A phenylalanine in a loop beside a helix is the most distinctive residue of this site on a UBC core domain-containing protein from malvids. Around it lie hydrophobic side chains, a run of aspartates and, along the helix, several lysines.

Target sequence: MATNENLPPNVIKQLAKELKSLDESPPEGIKVGVNDDDFSTIFADIEGPAGTPYENGVFRMKLLLSHDFPHSPPKGYFLTKIFHPNIATNGEICVNTLKKDWNPSLGLRHVLIVSSDGNFC

The starting design was an 89-residue minibinder: SARHALMSILVEYLDALNDEEARRFLAADYELDIDRFFRDARRAGVKVSDAMARRLGGDPEAVRDFRRMVRGLRRRSKRLEREQAALAQ

Folding the sequences together gives this model.
């Protein structure tokens, strides 16, 4: 029964809903750019959180969606250079939600929020 | 915006389809015809007025971007179908 919700048409219906939601009401401080030819890459411009050293900055990132997304988490990279313990020298974002704590039900909105909060606090 | 309106129609259309109907739409090899899409959406119960259809279908940039999005969704769906078929072996 749970496997029917993982059938390709249902996965695609869910992806379309998430893309509409991000287009309609993007998370605060995040502007999402959709290059939708393959949905393998999603770009976002993130405003630096108030009360952090990053305040007033705008930081560009990309999400690489694996071919089996949402079963595997996306990989996140900051394209703007940031010196931070959770960001590798190549820009990769290294937080538990994108690795050990991934849950297919979390969705792209949650990924964007965690990426923006977890790396600026 | 025209892109948001087209996305909303698509989401409502897909929600109205059962699994077999949705699989058929996503498996198509032909480029999306915007006028046929509006007719199919109306047939499925999605409210698309004549004025809305003219405005959206008459915006070539919005239609081009929408077709690209549908192609991407279809490409991803076909990949998932192939992978699930391979795992079933």

The binder's helix 5 lay across the target's Pro8, Ile12, Leu15 and Phe39. Its helix 1 met the target's Lys17, Lys20 and Asp23, while its helix 2 touched the target's Pro9. A script chose the mutations, making each variant from the running best, against which it was then compared. All structures and binding effects described here came from computation, not from experiment.

## Variant 1: R23I

R23I was predicted to impair binding severely. In the binder's helix 2, Arg23 had rested against the target's Pro9, and with isoleucine there the binder could not be placed reliably. A short, branched side chain may suit this spot poorly, but the modest original contact did not explain so large a loss.

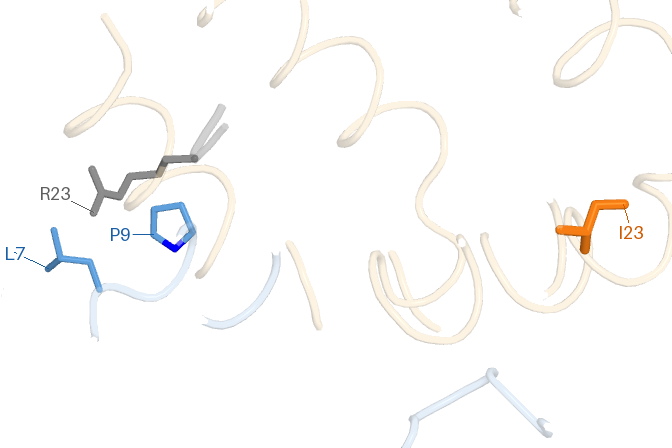
R23I laid onto the earlier pose near the target's Leu7 and Pro9, with the old side chain gray, the new one orange and target residues blue. Throughout, dashed lines are the polar contacts of just the one model drawn; the text goes by what most predictions agree on, which may be fewer bonds.

## Variant 2: R76F

With R76F, predicted binding was stronger. Arg76, in the binder's helix 5, had touched the target's Ile12 and hydrogen-bonded to the backbone of Phe39 and Ser66. Phenylalanine gave up those bonds but lay against the target's Ile12, Leu15, Phe39, Ser40 and Leu65. Filling this largely hydrophobic pocket was apparently worth more than polar bonds at its rim. This variant became the running best.

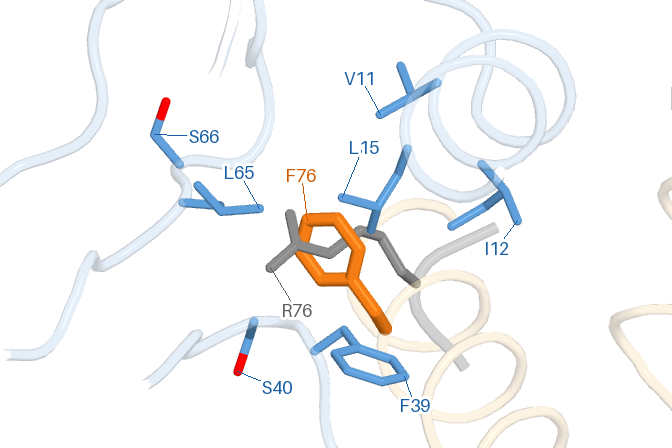
R76F among the target's Ile12, Leu15, Phe39, Ser40, Leu65 and Ser66.

## Variant 3: Q84R

Q84R left predicted binding unchanged. Near the end of the binder's helix 5, glutamine and arginine both leaned on the target's Pro8. The added charge found no partner, and the mutation was not kept.

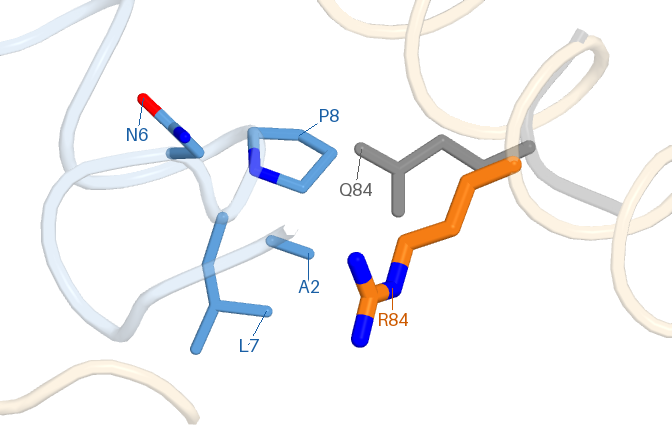
Q84R near the target's Asn6, Leu7 and Pro8.

## Variant 4: L80H

Predicted binding was weaker with L80H. Leu80 in the binder's helix 5 had nestled against the target's Pro8, Val11 and His67. Histidine kept Pro8 and hydrogen-bonded to the His67 backbone, but lost Val11. The new bond probably did not repay the lost hydrophobic contact, and leucine stayed.

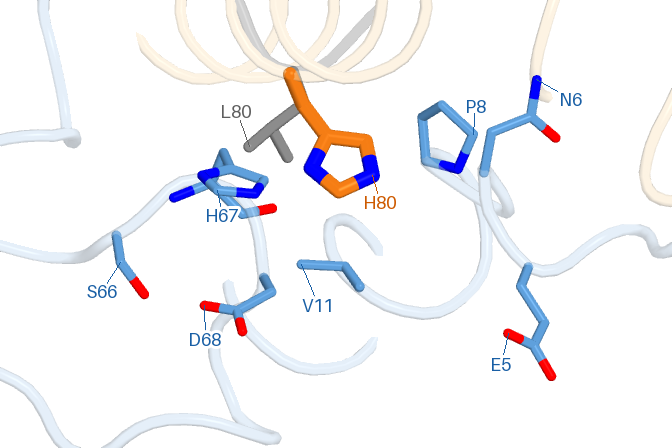
L80H beside the target's Pro8, Val11 and His67.

## Variant 5: D19Q and F76R

Together, D19Q and F76R were predicted to diminish binding. Position 19, in the binder's helix 2, only grazed the target around Pro9 and Asn10 with either side chain. Arg76 recovered its backbone hydrogen bonds but lost the close fit against the target's Leu15, Phe39 and Leu65. Since this reversed variant 2, position 76 was the likelier cause, though D19Q was never tested alone.

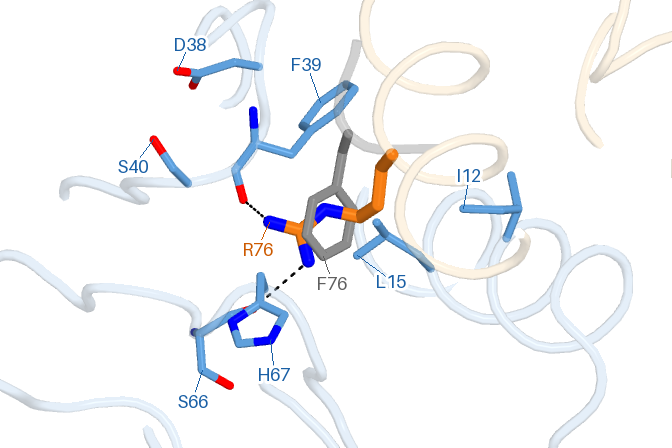
F76R among the target's Ile12, Leu15, Phe39 and Ser66.

## Variant 6: L73I

L73I sharply reduced predicted binding. The binder's Leu73, in helix 5, had sat against the target's Ile12, Leu15 and Phe39, whereas the isoleucine variant yielded no trustworthy complex. The two side chains are equal in size and similarly hydrophobic, so shape probably mattered: isoleucine branches next to the backbone, which changes its reach and suits a helix less well.

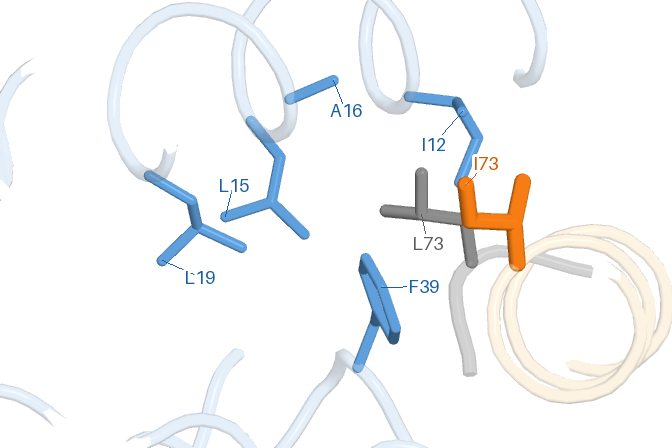
L73I facing the target's Ile12, Leu15, Ala16 and Phe39.

## Variant 7: D19A and L73V

Predicted binding was far weaker with D19A and L73V, and the binder's placement was again uncertain. Its Asp19 had made only glancing contact with the target, while its Leu73 had been central. Valine branches like isoleucine and is shorter still, so the result fitted a need for leucine's shape, although a contribution from D19A could not be excluded.

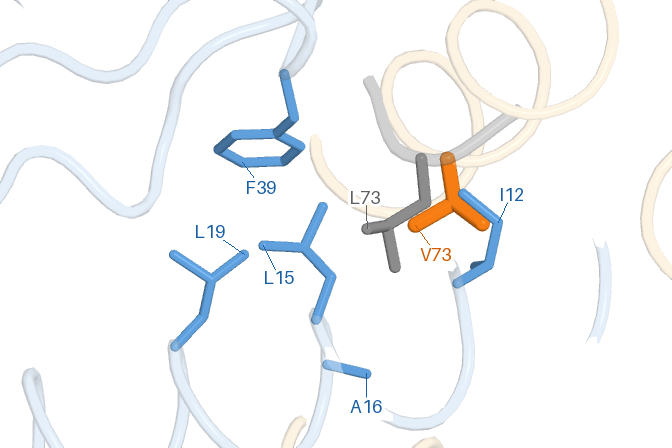
L73V laid onto the earlier pose near the target's Ile12, Leu15 and Phe39.

## Variant 8: S8T and D15L

S8T and D15L, both in the binder's helix 1, were predicted to impair binding greatly. Ser8 had touched the target's Lys20 and hydrogen-bonded to Glu24, while threonine merely brushed Asp23. Asp15 had formed a salt bridge with the target's Lys17, which leucine replaced with nonpolar contacts to Lys13, Ala16 and Lys17. The binder's Arg3 also switched from the target's Asp23 to Asp36, suggesting a shifted pose. The lost polar pairs may have held this helix in register, but neither mutation was isolated.

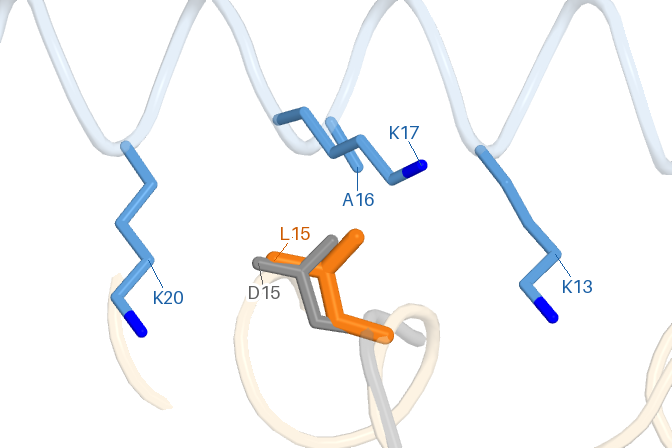
D15L near the target's Lys13, Ala16 and Lys17, with the old binder laid onto the new pose.

## Variant 9: M69F and S77H

M69F and S77H, both in the binder's helix 5, were predicted to improve binding. Met69 had touched only the target's Phe39, and phenylalanine extended to Leu19 and Val34 as well. Ser77 had touched the target's Ile12, and histidine added Pro8 and Pro9. Both rings plausibly covered nonpolar surface that the old side chains had left open, though their separate shares remained unknown. The pair joined Phe76 in the new running best.

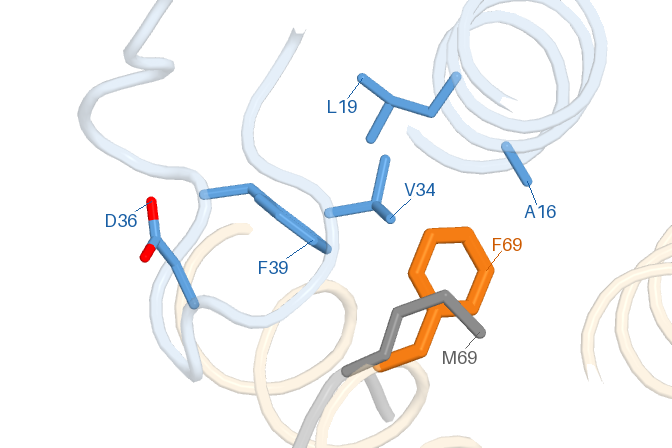
M69F beside the target's Leu19, Val34 and Phe39.

## Variant 10: D65E and R75V

Predicted binding held steady with D65E and R75V, both in the binder's helix 5. Asp65 had scarcely reached the target's Asn35, and glutamate made no lasting contact. Arg75 had formed a salt bridge and a backbone hydrogen bond with the target's Asp37 and touched Asp38, whereas valine kept only Asp38. Those bonds may have been worth little because water competes for such charged groups. Neither mutation was retained.

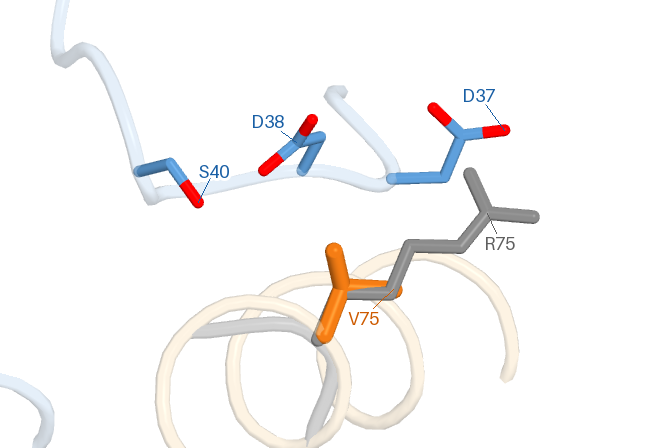
R75V near the target's Asp37, Asp38 and Ser40.

## Variant 11: R75V and Q84R

Combining R75V with Q84R made no appreciable difference to predicted binding. The binder's Val75 again lacked the bonds to the target's Asp37, and its Arg84 met the target's Pro8 as glutamine had. Both positions appeared tolerant, and the running best stood.

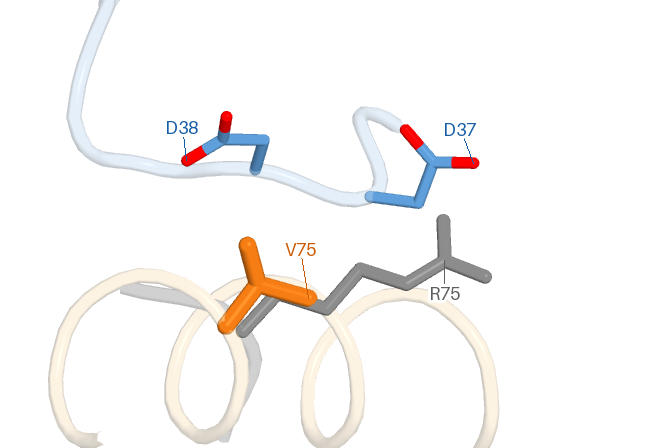
R75V beside the target's Asp37 and Asp38.

## Variant 12: Q84R

With Q84R alone, predicted binding was unchanged. As in variant 3, the binder's arginine simply took over the contact with the target's Pro8, which either long side chain could presumably supply.

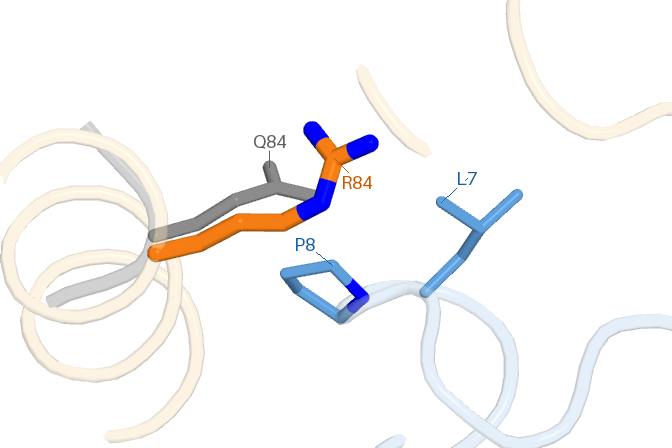
Q84R next to the target's Leu7 and Pro8.

## Variant 13: D65E

D65E was predicted neither to boost nor to diminish binding. The binder's faint contact from position 65 to the target's Asn35 disappeared. Its nearby Arg68 gained a hydrogen bond to the target's Asn35 and a salt bridge with Asp37, without evident net benefit.

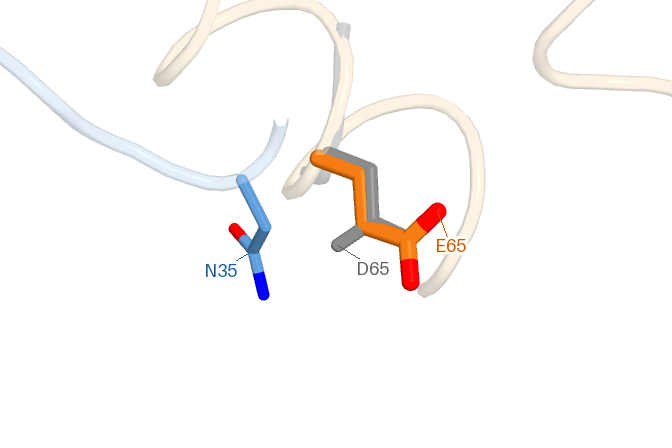
D65E near the target's Asn35.

## Variant 14: R75V

On its own, R75V left predicted binding about the same. This isolated the loss of the binder's bonds from Arg75 to the target's Asp37, with only the Asp38 contact remaining. A salt bridge that looked convincing in the structure thus seemed dispensable.

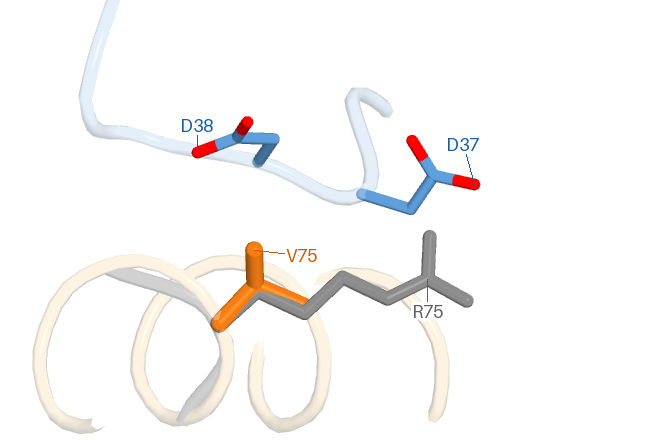
R75V facing the target's Asp37 and Asp38.

## Variant 15: R68M

Predicted binding was unaffected by R68M. In the binder's helix 5, methionine lay along the target's Asn35 and Asp37 just as arginine had. Even beside this acidic loop, a long neutral side chain apparently served as well as a positive one. Arginine remained in the running best.

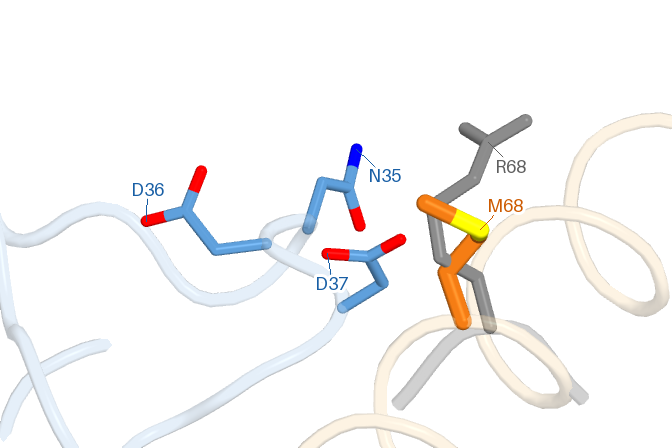
R68M along the target's Asn35, Asp36 and Asp37.

## Variant 16: L26M and R75V

L26M with R75V produced no real change in predicted binding. Leu26 in the binder's helix 2 had touched the target's Pro9 and Ile12, and methionine retained only Ile12. The binder's Val75 behaved as before. Since R75V alone was neutral, this hydrophobic swap was probably tolerated too, but neither was carried forward.

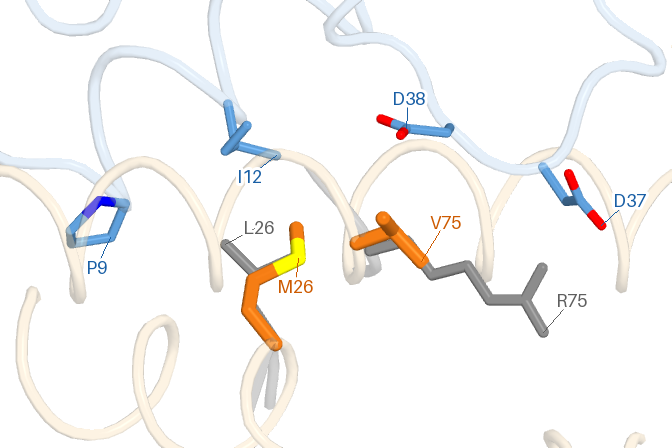
L26M and R75V with the target's Pro9, Ile12, Asp37 and Asp38.

## Variant 17: F69W

F69W was predicted to diminish binding drastically. The binder's tryptophan kept phenylalanine's contacts with the target's Leu19, Val34 and Phe39 and also reached Asp23, while the binder's Leu73 lost touch with the target's Ala16. The larger ring may have crowded the interface, though the contacts alone did not account for the size of the drop.

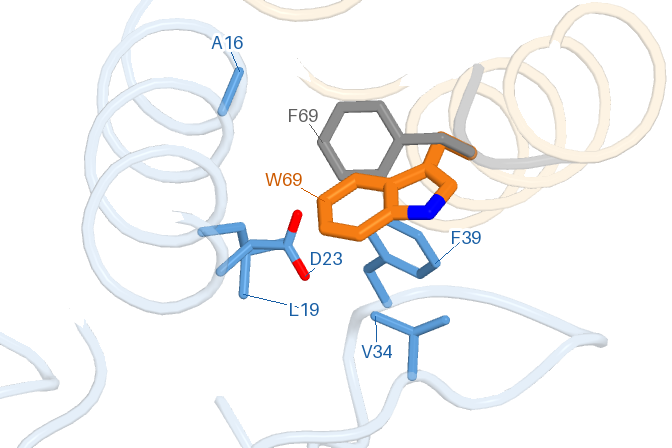
F69W among the target's Ala16, Leu19, Asp23, Val34 and Phe39.

## Variant 18: F76R and Q84A

Predicted binding was reduced by F76R and Q84A. The binder's Arg76 touched the target's Ile12 and bonded to the Ser66 backbone but left the rest of the pocket, and its Ala84 no longer held Pro8. The backbone hydrogen bond between the binder's Gly72 and the target's Phe39 also vanished. Variant 2 pointed to position 76 as a cause, though Q84A may have added to the loss.

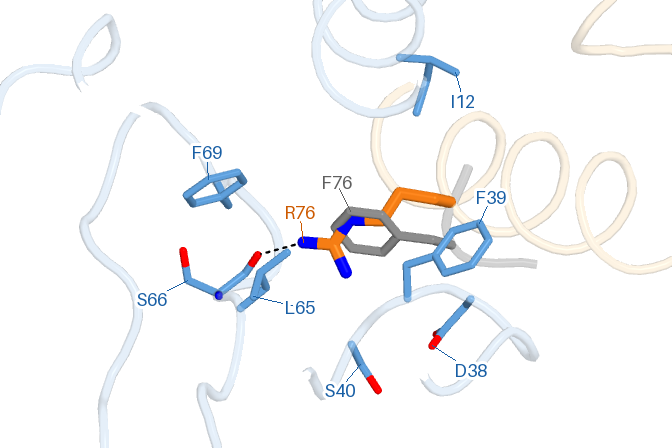
F76R near the target's Ile12, Phe39, Leu65 and Ser66.

## Variant 19: D15E and F76H

D15E with F76H gave weaker predicted binding. The binder's Glu15 preserved the salt bridge with the target's Lys17. Its His76 kept most of phenylalanine's neighbors but fell short of the target's Leu65, and the bond from the binder's Gly72 to the target's Phe39 was again lost. A smaller, more polar ring probably suited the pocket less well, although the two mutations were not separated.

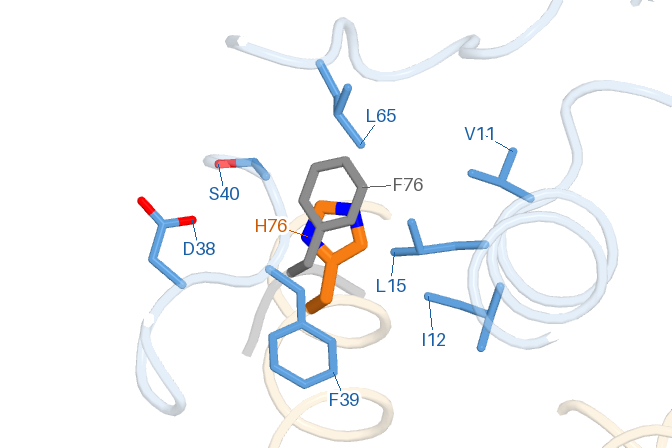
F76H among the target's Ile12, Leu15, Phe39 and Leu65.

## The final design and the target's preferences

The best design overall was variant 9, carrying M69F, R76F and S77H. Its predicted binding was far stronger than that of the start, and its interface was modelled with confidence.

Final sequence: SARHALMSILVEYLDALNDEEARRFLAADYELDIDRFFRDARRAGVKVSDAMARRLGGDPEAVRDFRRFVRGLRRFHKRLEREQAALAQ

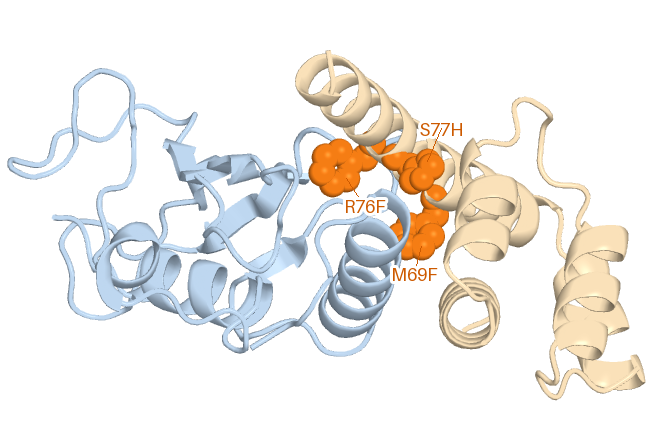
The whole final complex, with the target pale blue, the binder pale orange and side chains that differ from the start as orange spheres.

The predictions favored a closely fitted hydrophobic face on the binder's helix 5. That meant phenylalanine at 76 for the pocket around the target's Phe39 and Leu65, leucine at 73 against Ile12 and Leu15, and leucine at 80 against Pro8 and Val11. Phenylalanine at the binder's position 69 and histidine at 77 were favored as a pair, covering the target's Leu19, Val34, Pro8 and Pro9.

Outside that face, the predictions favored keeping the binder's Arg23 and, on evidence from a double mutation, Ser8 and Asp15 opposite the target's charged helix. The binder's positions 65, 68, 75 and 84 accepted substitutions, as 26 probably did, and salt bridges to the target's acidic loop brought little predicted gain. The changes to avoid in the binder were branching next to the backbone at 73, polar side chains at 76 or 80, and a ring as large as tryptophan at 69.